Student: The target is a DUF2155 domain-containing protein from Hyphomicrobiales: MALRQTLCVSMLVAASPAPAAEDFIDGVYLQSEELCAQAKKGKLQDVIEAGNIVLSARGLEGVEYNCEFLQVTKASRSPSWAVTAICQEPGFVFPDVLSVTQMSPKQIDLVSVRPVDDESEQAGNGGSYFHCEGVALP

The starting antibody Fv, with heavy (HC) and light (LC) chains each numbered sequentially, is: VH: QVQLVQSGAEVKKPGASVKVSCKGSGYTFEVYAIHWVRQAPGQRLEWIGEIAPARGRTRYNQKFKGRVTLTVDISASTAYMELSSLRSEDTAVYYCARLPYFTNKHSIWGQGTLVTVSS VL: DVVMTQSPLSLPVTPGEPASISCRSSQSLLYNNGRSYLNWYLQKPGQSPQLLIYGASKRASGVPDRFSGSGSGTDFTLKISRVEAEDVGVYYCMQYLRRPYTFGQGTKVEIK

In silico complex, binder last:
């Protein structure tokens, strides 16, 4: 009988993605391989503050912008996950729904249901992301 | 040396379009967002929008939505701002810039491009 | 949009004397990370703006320590401890917490 351990109640809500997708992505992804190289040479935070978005299992992270991944559901017929998210920036909170697809060992593609040219002046959360080997989240 | 060098002055008629270029050098262009700001004669600076080169992600000031398009050519290390349906009140100096953030304390501005719209 | 209001709009100064410029925002620029999203720029005659202060109080690279910034929330101040002739130009505050980013009207500093 496996001991059900009290996974820490102090696991702060803001930090953890939903556990529903055990095989979800791992590591740090940036929007080009050149950005990965820059993050590896310097600090990931510097690349973010230069105006770039980071993808991880937690969600998307940019300058005073984040999309927290709330529910992650694995597709059965493709190397993909359906993701529900809450995105926020100062004074503005909005939902999103994304597909996350493993295109290759190094590349993940996001497709957002939000149009690129929406009322919030935000580009959609979609795009190609590349795994940055040797780069850790802070 | 890090630089942003802009295209030359333009004179346009109302209803026309203008496309201003901004070439970056001395740094990895793809890494840093480019902001566009204008200054009409005797007026305050006005933010137009920004573009993050790696993905082409844009944010626009709602005032210009539908008239402004920001693009990049990463291979040429060049950002572009196109403003359409020009009016006389669009007469201004247009700047491209890398704006600072908390760990990036440098601010780099292009020399400015005067766009004059007159009938 | 966040409205930025500077005072004074014109500031004649005597070299060697201190100067102070106020900037007020219509909304708080203090975010939940403890950071203040306010920059100060100097635009010398015929030049592009140049950064003096970022994050309300941090001096940009190469900026003399006679320039200092302070303030929080909605009220910000740029101080020049001893004005020099090269400090003439128009000073702008800019907020970068909420898009669209917005600037103050400018404060013209000139030698009297």
């Amino acid at each position: 009988m496996a001991l059900r351990q009290t996974l820490c109640v102090s696991m702060l809500v803001a930090a953890s993605p939903a556990p529903a997708a055990e095989d979800f992505i791992d590591g740090v992804y940036l929007q080009s391989e050149e950005l990965c190289a820059q993050a590896k040479k310097g600090k990931l935070q510097d690349v973010i503050e230069a105006g770039n978005i980071v993808l991880s299992a937690r969600g998307l992270e940019g300058v005073e912008y984040n999309c927290e991944f709330l529910q992650v559901t694995k597709a059965s017929r493709s190397p993909s996950w359906a993701v529900t998210a809450i995105c926020q920036e100062p004074g503005f909170v909005f939902p999103d729904v994304l597909s996350v697809t493993q295109m290759s060992p190094k590349q993940i593609d996001l497709v957002s249901v939000r149009p690129v040219d929406d009322e919030s002046e935000q580009a959609g959360n979609g795009g190609s992301y590349f795994h940055c080997e040797g780069v850790a989240l802070p | 040396q890090v630089q942003l060098v802009q295209s030359g002055a333009e004179v346009k008629k109302p209803g026309a379009s203008v496309k201003v270029s901004c070439k970056g050098s001395g740094y990895t262009f793809e890494v840093y967002a480019i902001h566009w700001v204008r200054q009409a004669p005797g007026q305050r600076l006005e933010w137009i929008g920004e573009i993050a080169p790696a993905r082409g992600r844009t944010r626009y000031n709602q005032k210009f939505k539908g008239r402004v398009t920001l693009t990049v050519d990463i291979s040429a290390s060049t950002a572009y701002m196109e403003l359409s349906s020009l009016r006389s009140e669009d007469t201004a100096v247009y700047y491209c810039a890398r704006l600072p953030y908390f760990t990036n304390k440098h601010s780099i501005w292009g020399q400015g491009t005067l766009v004059t719209v007159s009938s | 949009d966040v409205v930025m209001t500077q005072s004074p709009l014109s500031l004649p100064v005597t070299p060697g004397e201190p100067a102070s410029i106020s900037c007020r925002s219509s909304q708080s620029l203090l975010y939940n990370n403890g950071r203040s999203y306010l920059n100060w720029y100097l635009q010398k005659p015929g030049q592009s703006p140049q950064l003096l202060i970022y994050g309300a109080s941090k001096r940009a690279s190469g900026v003399p320590d006679r320039f200092s910034g302070s303030g929080s929330g909605t009220d910000f101040t740029l101080k020049i401890s001893r004005v020099e002739a090269e400090d003439v130009g128009v000073y702008y505050c800019m907020q970068y917490l909420r898009r669209p980013y917005t600037f103050g009207q400018g404060t013209k500093v000139e030698i009297k």

Tutor: Every structure and change in binding here is predicted, not measured.

Student: Can I order HC Thr103Pro with HC Asn104Ser without losing binding?

Tutor: No, predicted binding drops sharply. HC Thr103 hydrogen-bonds to target Asp46 and Glu49, while HC Asn104 only grazes Glu49. The candidate has no reliable pose, but proline lacks both a hydroxyl and a backbone NH, which may explain the loss.

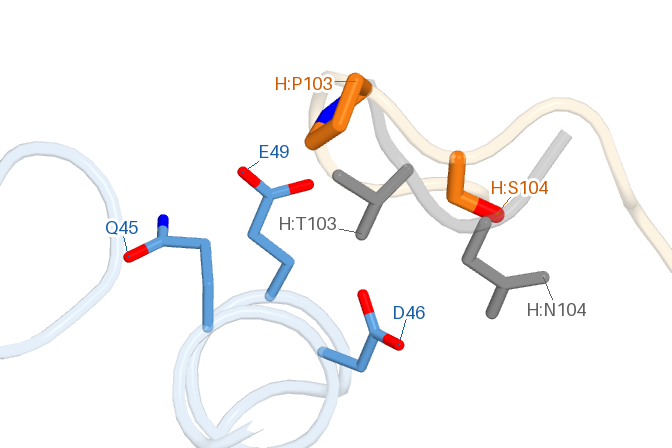
HC Thr103Pro and Asn104Ser beside target Gln45, Asp46 and Glu49, with old side chains gray, new ones orange and target residues blue. Throughout, dashed lines are the polar contacts of just the one model drawn; the text counts only contacts that most of the models share.

Student: Does HC Glu30Gln with LC Arg98Tyr bind more or less avidly than the parent?

Tutor: Far less avidly, in the prediction. HC Glu30 hydrogen-bonds to target Ser32 and rests against Glu34, and LC Arg98 lies against target Pro90. The antibody now sits differently, with neither replacement in steady contact. Either could be responsible.

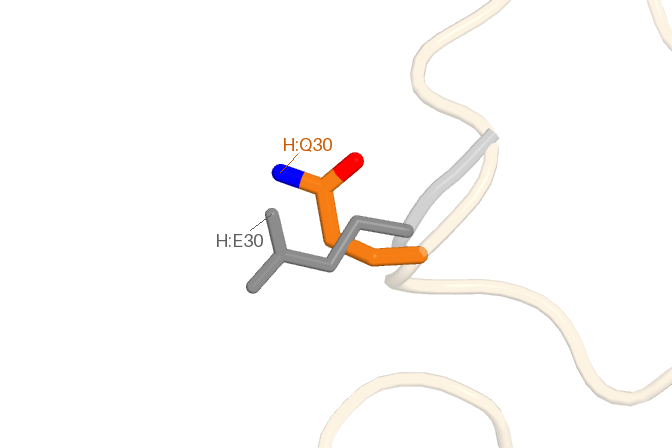
The site of HC Glu30Gln.

Student: If built, would HC Ile34Met with HC Lys105Pro beat the parent?

Tutor: Probably not; it is expected to fall far short. Neither original residue steadily touches the target, and the new pose is uncertain, so contacts don't explain this.

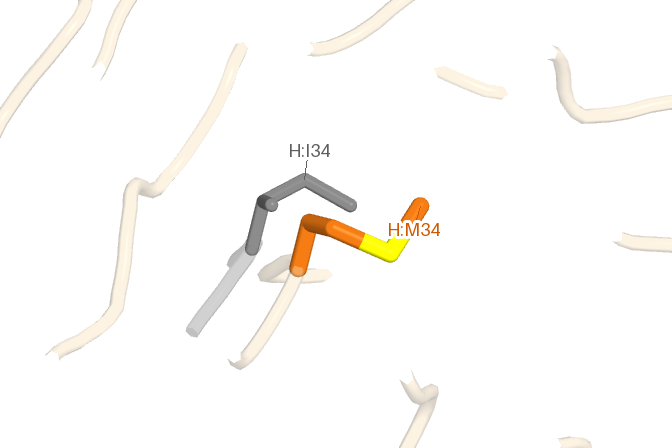
The site of HC Ile34Met.

Student: Does HC Arg59Glu with LC Arg98Ser retain, exceed or fall short of the parent's binding?

Tutor: It falls far short, as modelled. HC Arg59 forms a salt bridge with target Glu89 and a hydrogen bond to the Glu121 backbone. No dependable pose emerges, but glutamate could repel these acidic residues, and serine offers target Pro90 less surface.

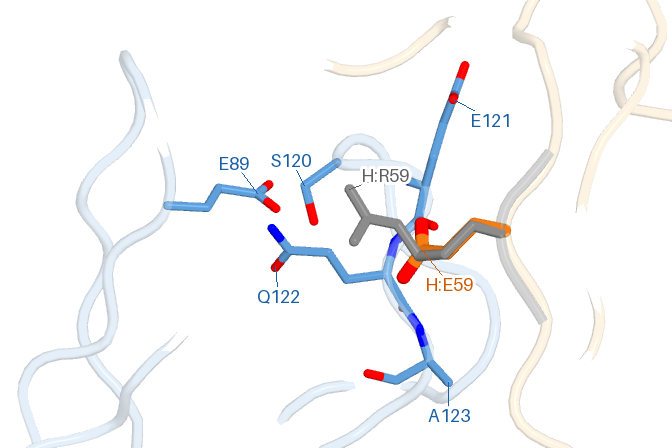
HC Arg59Glu near target Glu89, Glu121 and Gln122.

Student: Is HC Tyr101Pro with HC Phe102Val bad news for binding?

Tutor: Yes, the prediction is very bad news. Proline keeps the tyrosine's packing against target Glu49 and Val63 but loses its packing and hydrogen bond with Glu64. Valine loses the phenylalanine's backbone hydrogen bond to target Glu49, and HC Thr103 releases target Asp46. Packing alone seems insufficient here.

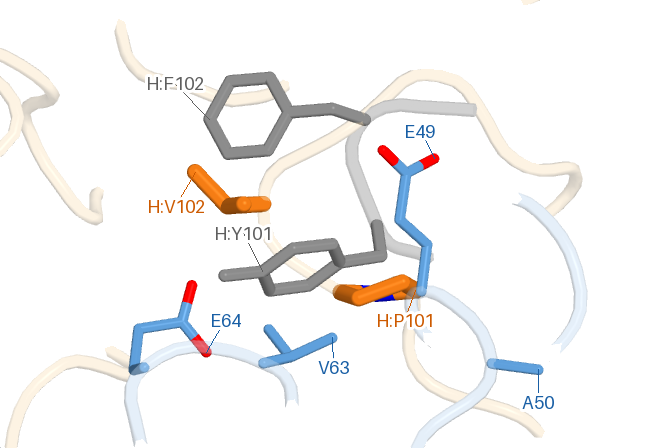
HC Tyr101Pro and Phe102Val with target Glu49, Val63 and Glu64.

Student: Tell me whether HC Arg57Met with HC Thr103Tyr affects binding.

Tutor: It seems to: computed binding weakens greatly. HC residue 57 moves from target Ile53 to Ala123. Tyrosine lies against target Glu49 and Val63 without threonine's hydrogen bonds. The bonds from HC Ala33 to target Ala50 and HC Arg59 to target Glu89 also disappear, suggesting wider disruption.

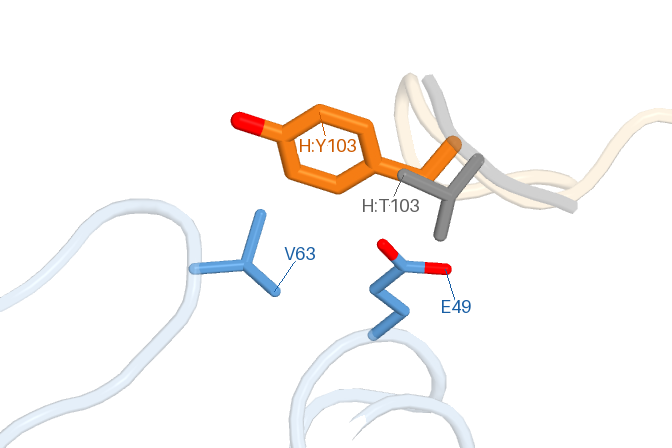
HC Thr103Tyr beside target Glu49 and Val63.

Student: Can I order HC Thr28Lys with HC Arg59Ser and keep binding?

Tutor: No, a steep drop is predicted. HC Thr28 touches target Glu34 and hydrogen-bonds to Gln38; in a different pose, lysine merely brushes Ala50 and Gly51. Serine gives up the salt bridge to target Glu89, again suggesting that the arginine matters.

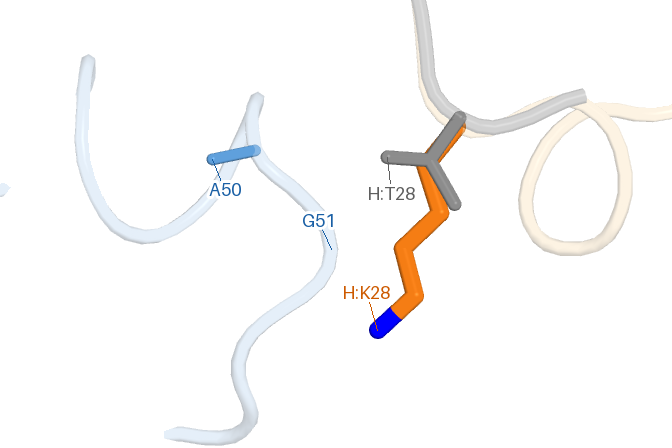
HC Thr28Lys near target Ala50 and Gly51.

Student: Does LC Arg35Ser with LC Arg98Pro bind less or more avidly?

Tutor: Much less avidly, by prediction, with no trustworthy pose. Serine cannot replace the salt bridge from LC Arg35 to target Glu49, and proline might distort the loop facing target Pro90.

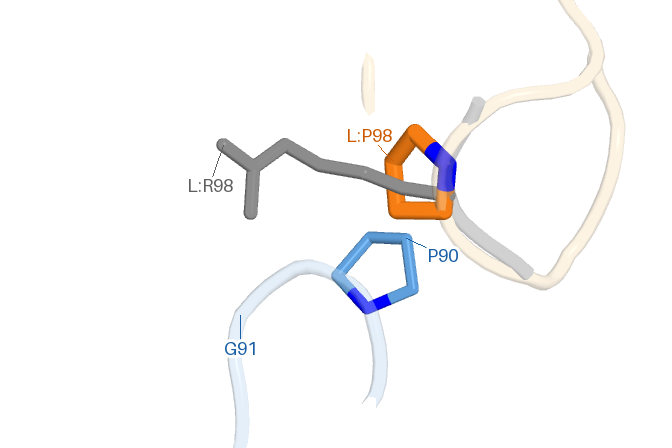
LC Arg98Pro beside target Pro90 and Gly91.

Student: Would a candidate with HC Val31Trp and LC Arg35Gly beat the parent?

Tutor: Probably not; modelled binding is far weaker. HC Val31 nestles against target Leu35 and Gln38, its backbone hydrogen-bonding to Asn52. The new pose is unresolved, but tryptophan may be too bulky, and glycine cannot bridge to target Glu49.

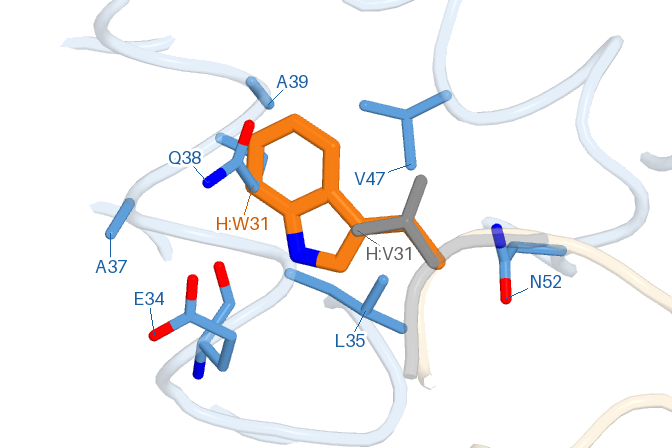
HC Val31Trp among target Leu35, Gln38 and Asn52.

Student: Does HC Val31Gln with HC Asn104Lys match, exceed or trail the parent?

Tutor: It trails badly in predicted binding and cannot be placed confidently. Polar glutamine may suit target Leu35 less than valine does, though replacing HC Asn104, which only skims target Glu49, could also contribute.

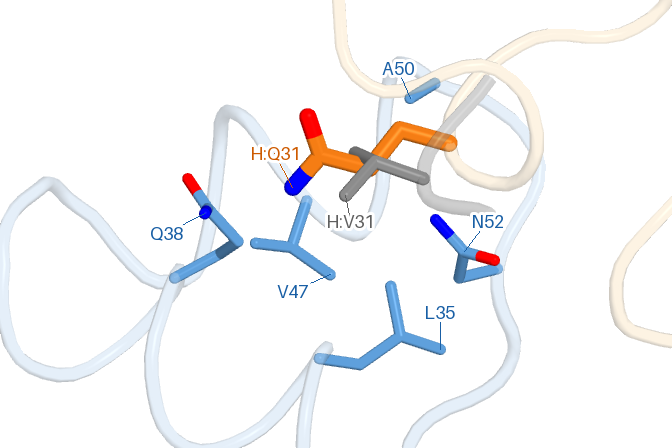
HC Val31Gln among target Leu35, Gln38 and Asn52.

Student: Is LC Tyr37Leu with LC Arg99Thr bad news?

Tutor: Yes, binding is expected to suffer greatly, and the pose is uncertain. LC Tyr37 touches and hydrogen-bonds to target Glu64, whereas LC Arg99 hardly reaches target Val63. Losing the tyrosine hydroxyl is a plausible cause.

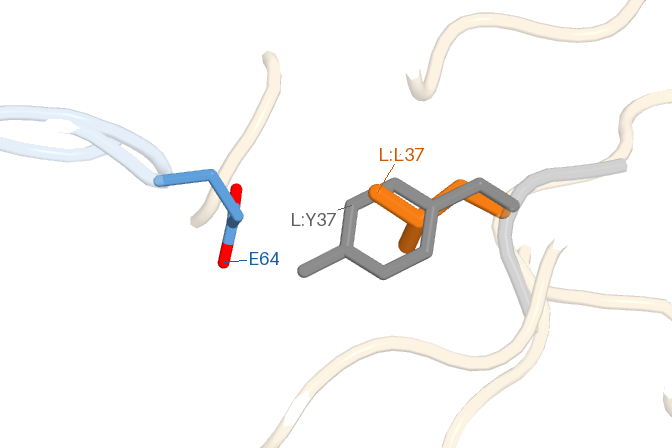
LC Tyr37Leu beside target Glu64.

Student: Does HC Ala33Ser with LC Asn32Ser affect binding?

Tutor: It doesn't appear to: predicted binding is about the same. HC residue 33 still hydrogen-bonds to target Ala50 backbone to backbone, which presumably tolerates either small side chain. LC residue 32 has no steady contact before or after. The starting design remains the parent.

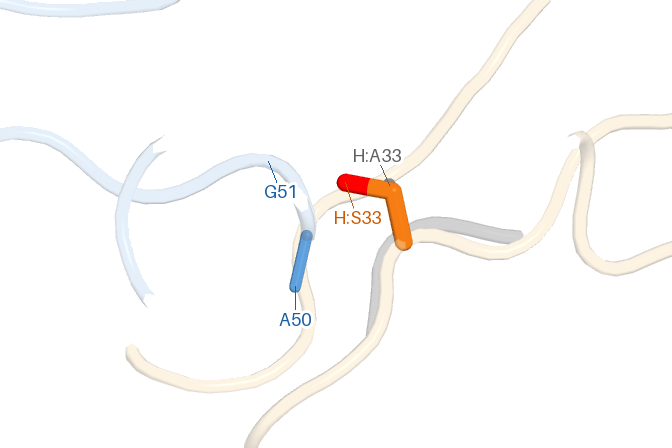
HC Ala33Ser beside target Ala50 and Gly51.

Student: Can I order HC Tyr101Arg with LC Tyr31Thr without sacrificing binding?

Tutor: No, binding is predicted to drop. Arginine forms a salt bridge with target Glu64 but gives up packing against Glu49 and Val63. LC residue 31 keeps target Pro90 and loses Glu64. The pose shifts, breaking the bonds to target Ala50 and Glu89, so the new charge pair apparently cannot compensate.

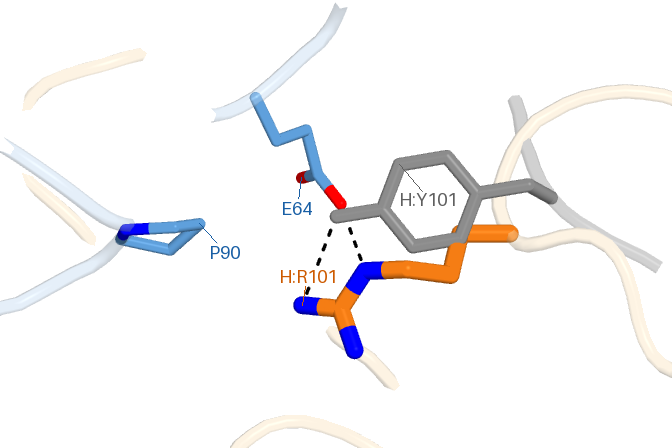
HC Tyr101Arg with target Glu64 and Pro90.

Student: Does HC Thr28Lys with LC Tyr31Leu bind more or less avidly?

Tutor: Far less avidly, as computed. The antibody docks differently: lysine meets target Gly51 instead of Glu34 and Gln38, and leucine holds neither Glu64 nor Pro90. Both candidates with HC Thr28Lys change pose, which casts suspicion on it without isolating it.

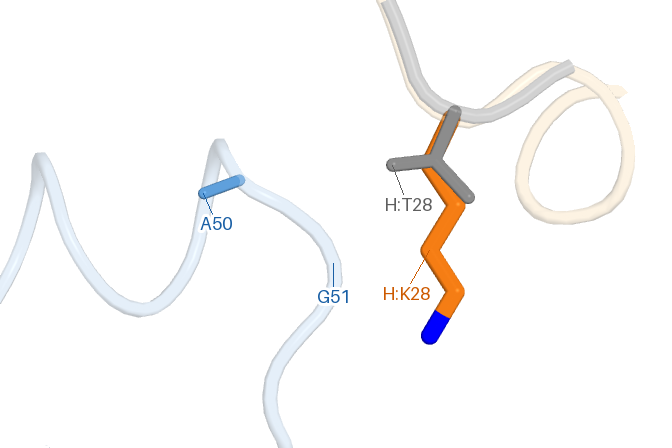
HC Thr28Lys beside target Ala50 and Gly51.

Student: If built, would LC Asn33Lys with LC Arg98Phe beat the parent?

Tutor: Most likely, yes: predicted binding improves. Phenylalanine keeps the arginine's contact with target Pro90, and aromatic rings often sit well against proline. Yet tyrosine here fares poorly alongside HC Glu30Gln, so a ring is no guarantee. Lysine loses the asparagine's faint contact with target Glu64, though its charge may suit the acidic surroundings. Neither earns sole credit, and the gain comes despite losing hydrogen bonds from HC Thr28 and HC Lys65. This candidate becomes the parent.

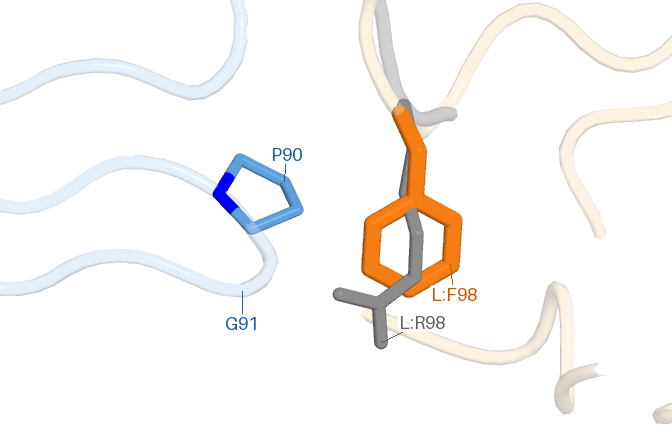
LC Arg98Phe beside target Pro90 and Gly91.

Student: Does HC Val31His with HC Phe102Lys retain, exceed or fall short of this parent's binding?

Tutor: It is predicted to fall far short, with no convincing pose. HC Phe102 only grazes target Glu49 in this parent. Histidine, like tryptophan and glutamine, may fit against target Leu35 and Gln38 less well than compact valine.

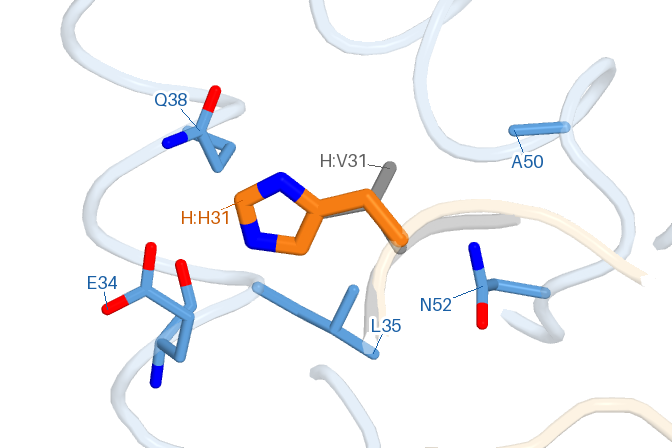
HC Val31His among target Leu35, Gln38 and Asn52.

Student: Is LC Tyr31Gly with LC Asn32Ser bad news for binding?

Tutor: No, the prediction is good news. Glycine surrenders the tyrosine's packing against target Glu64 and Pro90. But where asparagine only brushes Glu64, serine hydrogen-bonds to it through both backbone and side chain. LC Tyr37 also gains contact with target Val63, and LC Leu97 with target Glu64. The same serine makes no steady contact in the earlier candidate that keeps LC Tyr31, so glycine may let the loop approach, although those candidates differ elsewhere too. Both substitutions are kept.

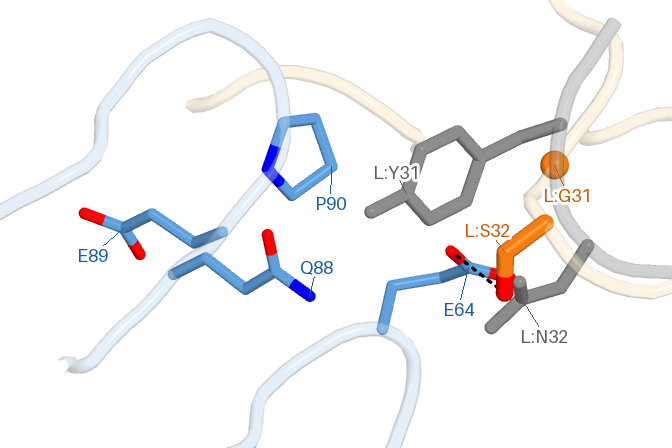
LC Tyr31Gly and Asn32Ser with target Glu64, Glu89 and Pro90.

Student: Which design is best overall?

Tutor: The one carrying LC Tyr31Gly, Asn32Ser, Asn33Lys and Arg98Phe, predicted to bind far better than the start, with a confidently modelled interface: VH: QVQLVQSGAEVKKPGASVKVSCKGSGYTFEVYAIHWVRQAPGQRLEWIGEIAPARGRTRYNQKFKGRVTLTVDISASTAYMELSSLRSEDTAVYYCARLPYFTNKHSIWGQGTLVTVSS VL: DVVMTQSPLSLPVTPGEPASISCRSSQSLLGSKGRSYLNWYLQKPGQSPQLLIYGASKRASGVPDRFSGSGSGTDFTLKISRVEAEDVGVYYCMQYLFRPYTFGQGTKVEIK

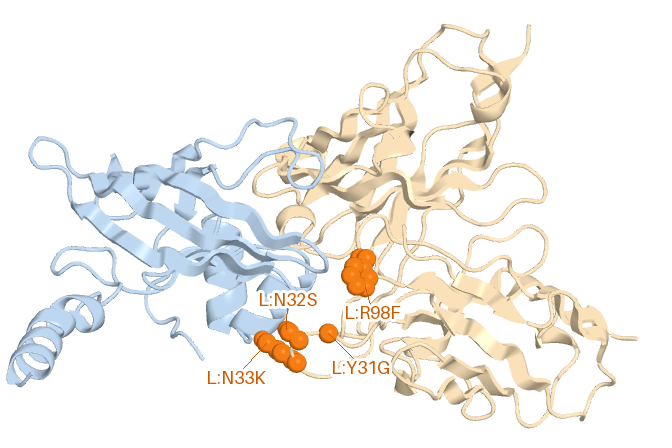
The final complex, target pale blue and antibody pale orange, with side chains that differ from the start as orange spheres.

Student: What does this target want from a binder?

Tutor: The predictions favor positive charges and hydrogen-bond donors placed precisely against its glutamates: HC Arg59 at target Glu89 and Glu121, LC Arg35 at target Glu49, and the hydroxyls of LC Ser32 and Tyr37 at target Glu64, with LC Gly31 alongside. For packing, they favor compact HC Val31 against target Leu35 and Gln38, aromatic HC Tyr101 against target Glu49 and Val63, and LC Phe98 against target Pro90. A small HC residue 33 preserves the backbone bond to target Ala50.

They disfavor removing those arginines or tyrosines, enlarging HC Val31, putting lysine at HC 28, replacing HC Thr103, or adding prolines to its loop. Since every candidate pairs two substitutions, each preference remains an inference.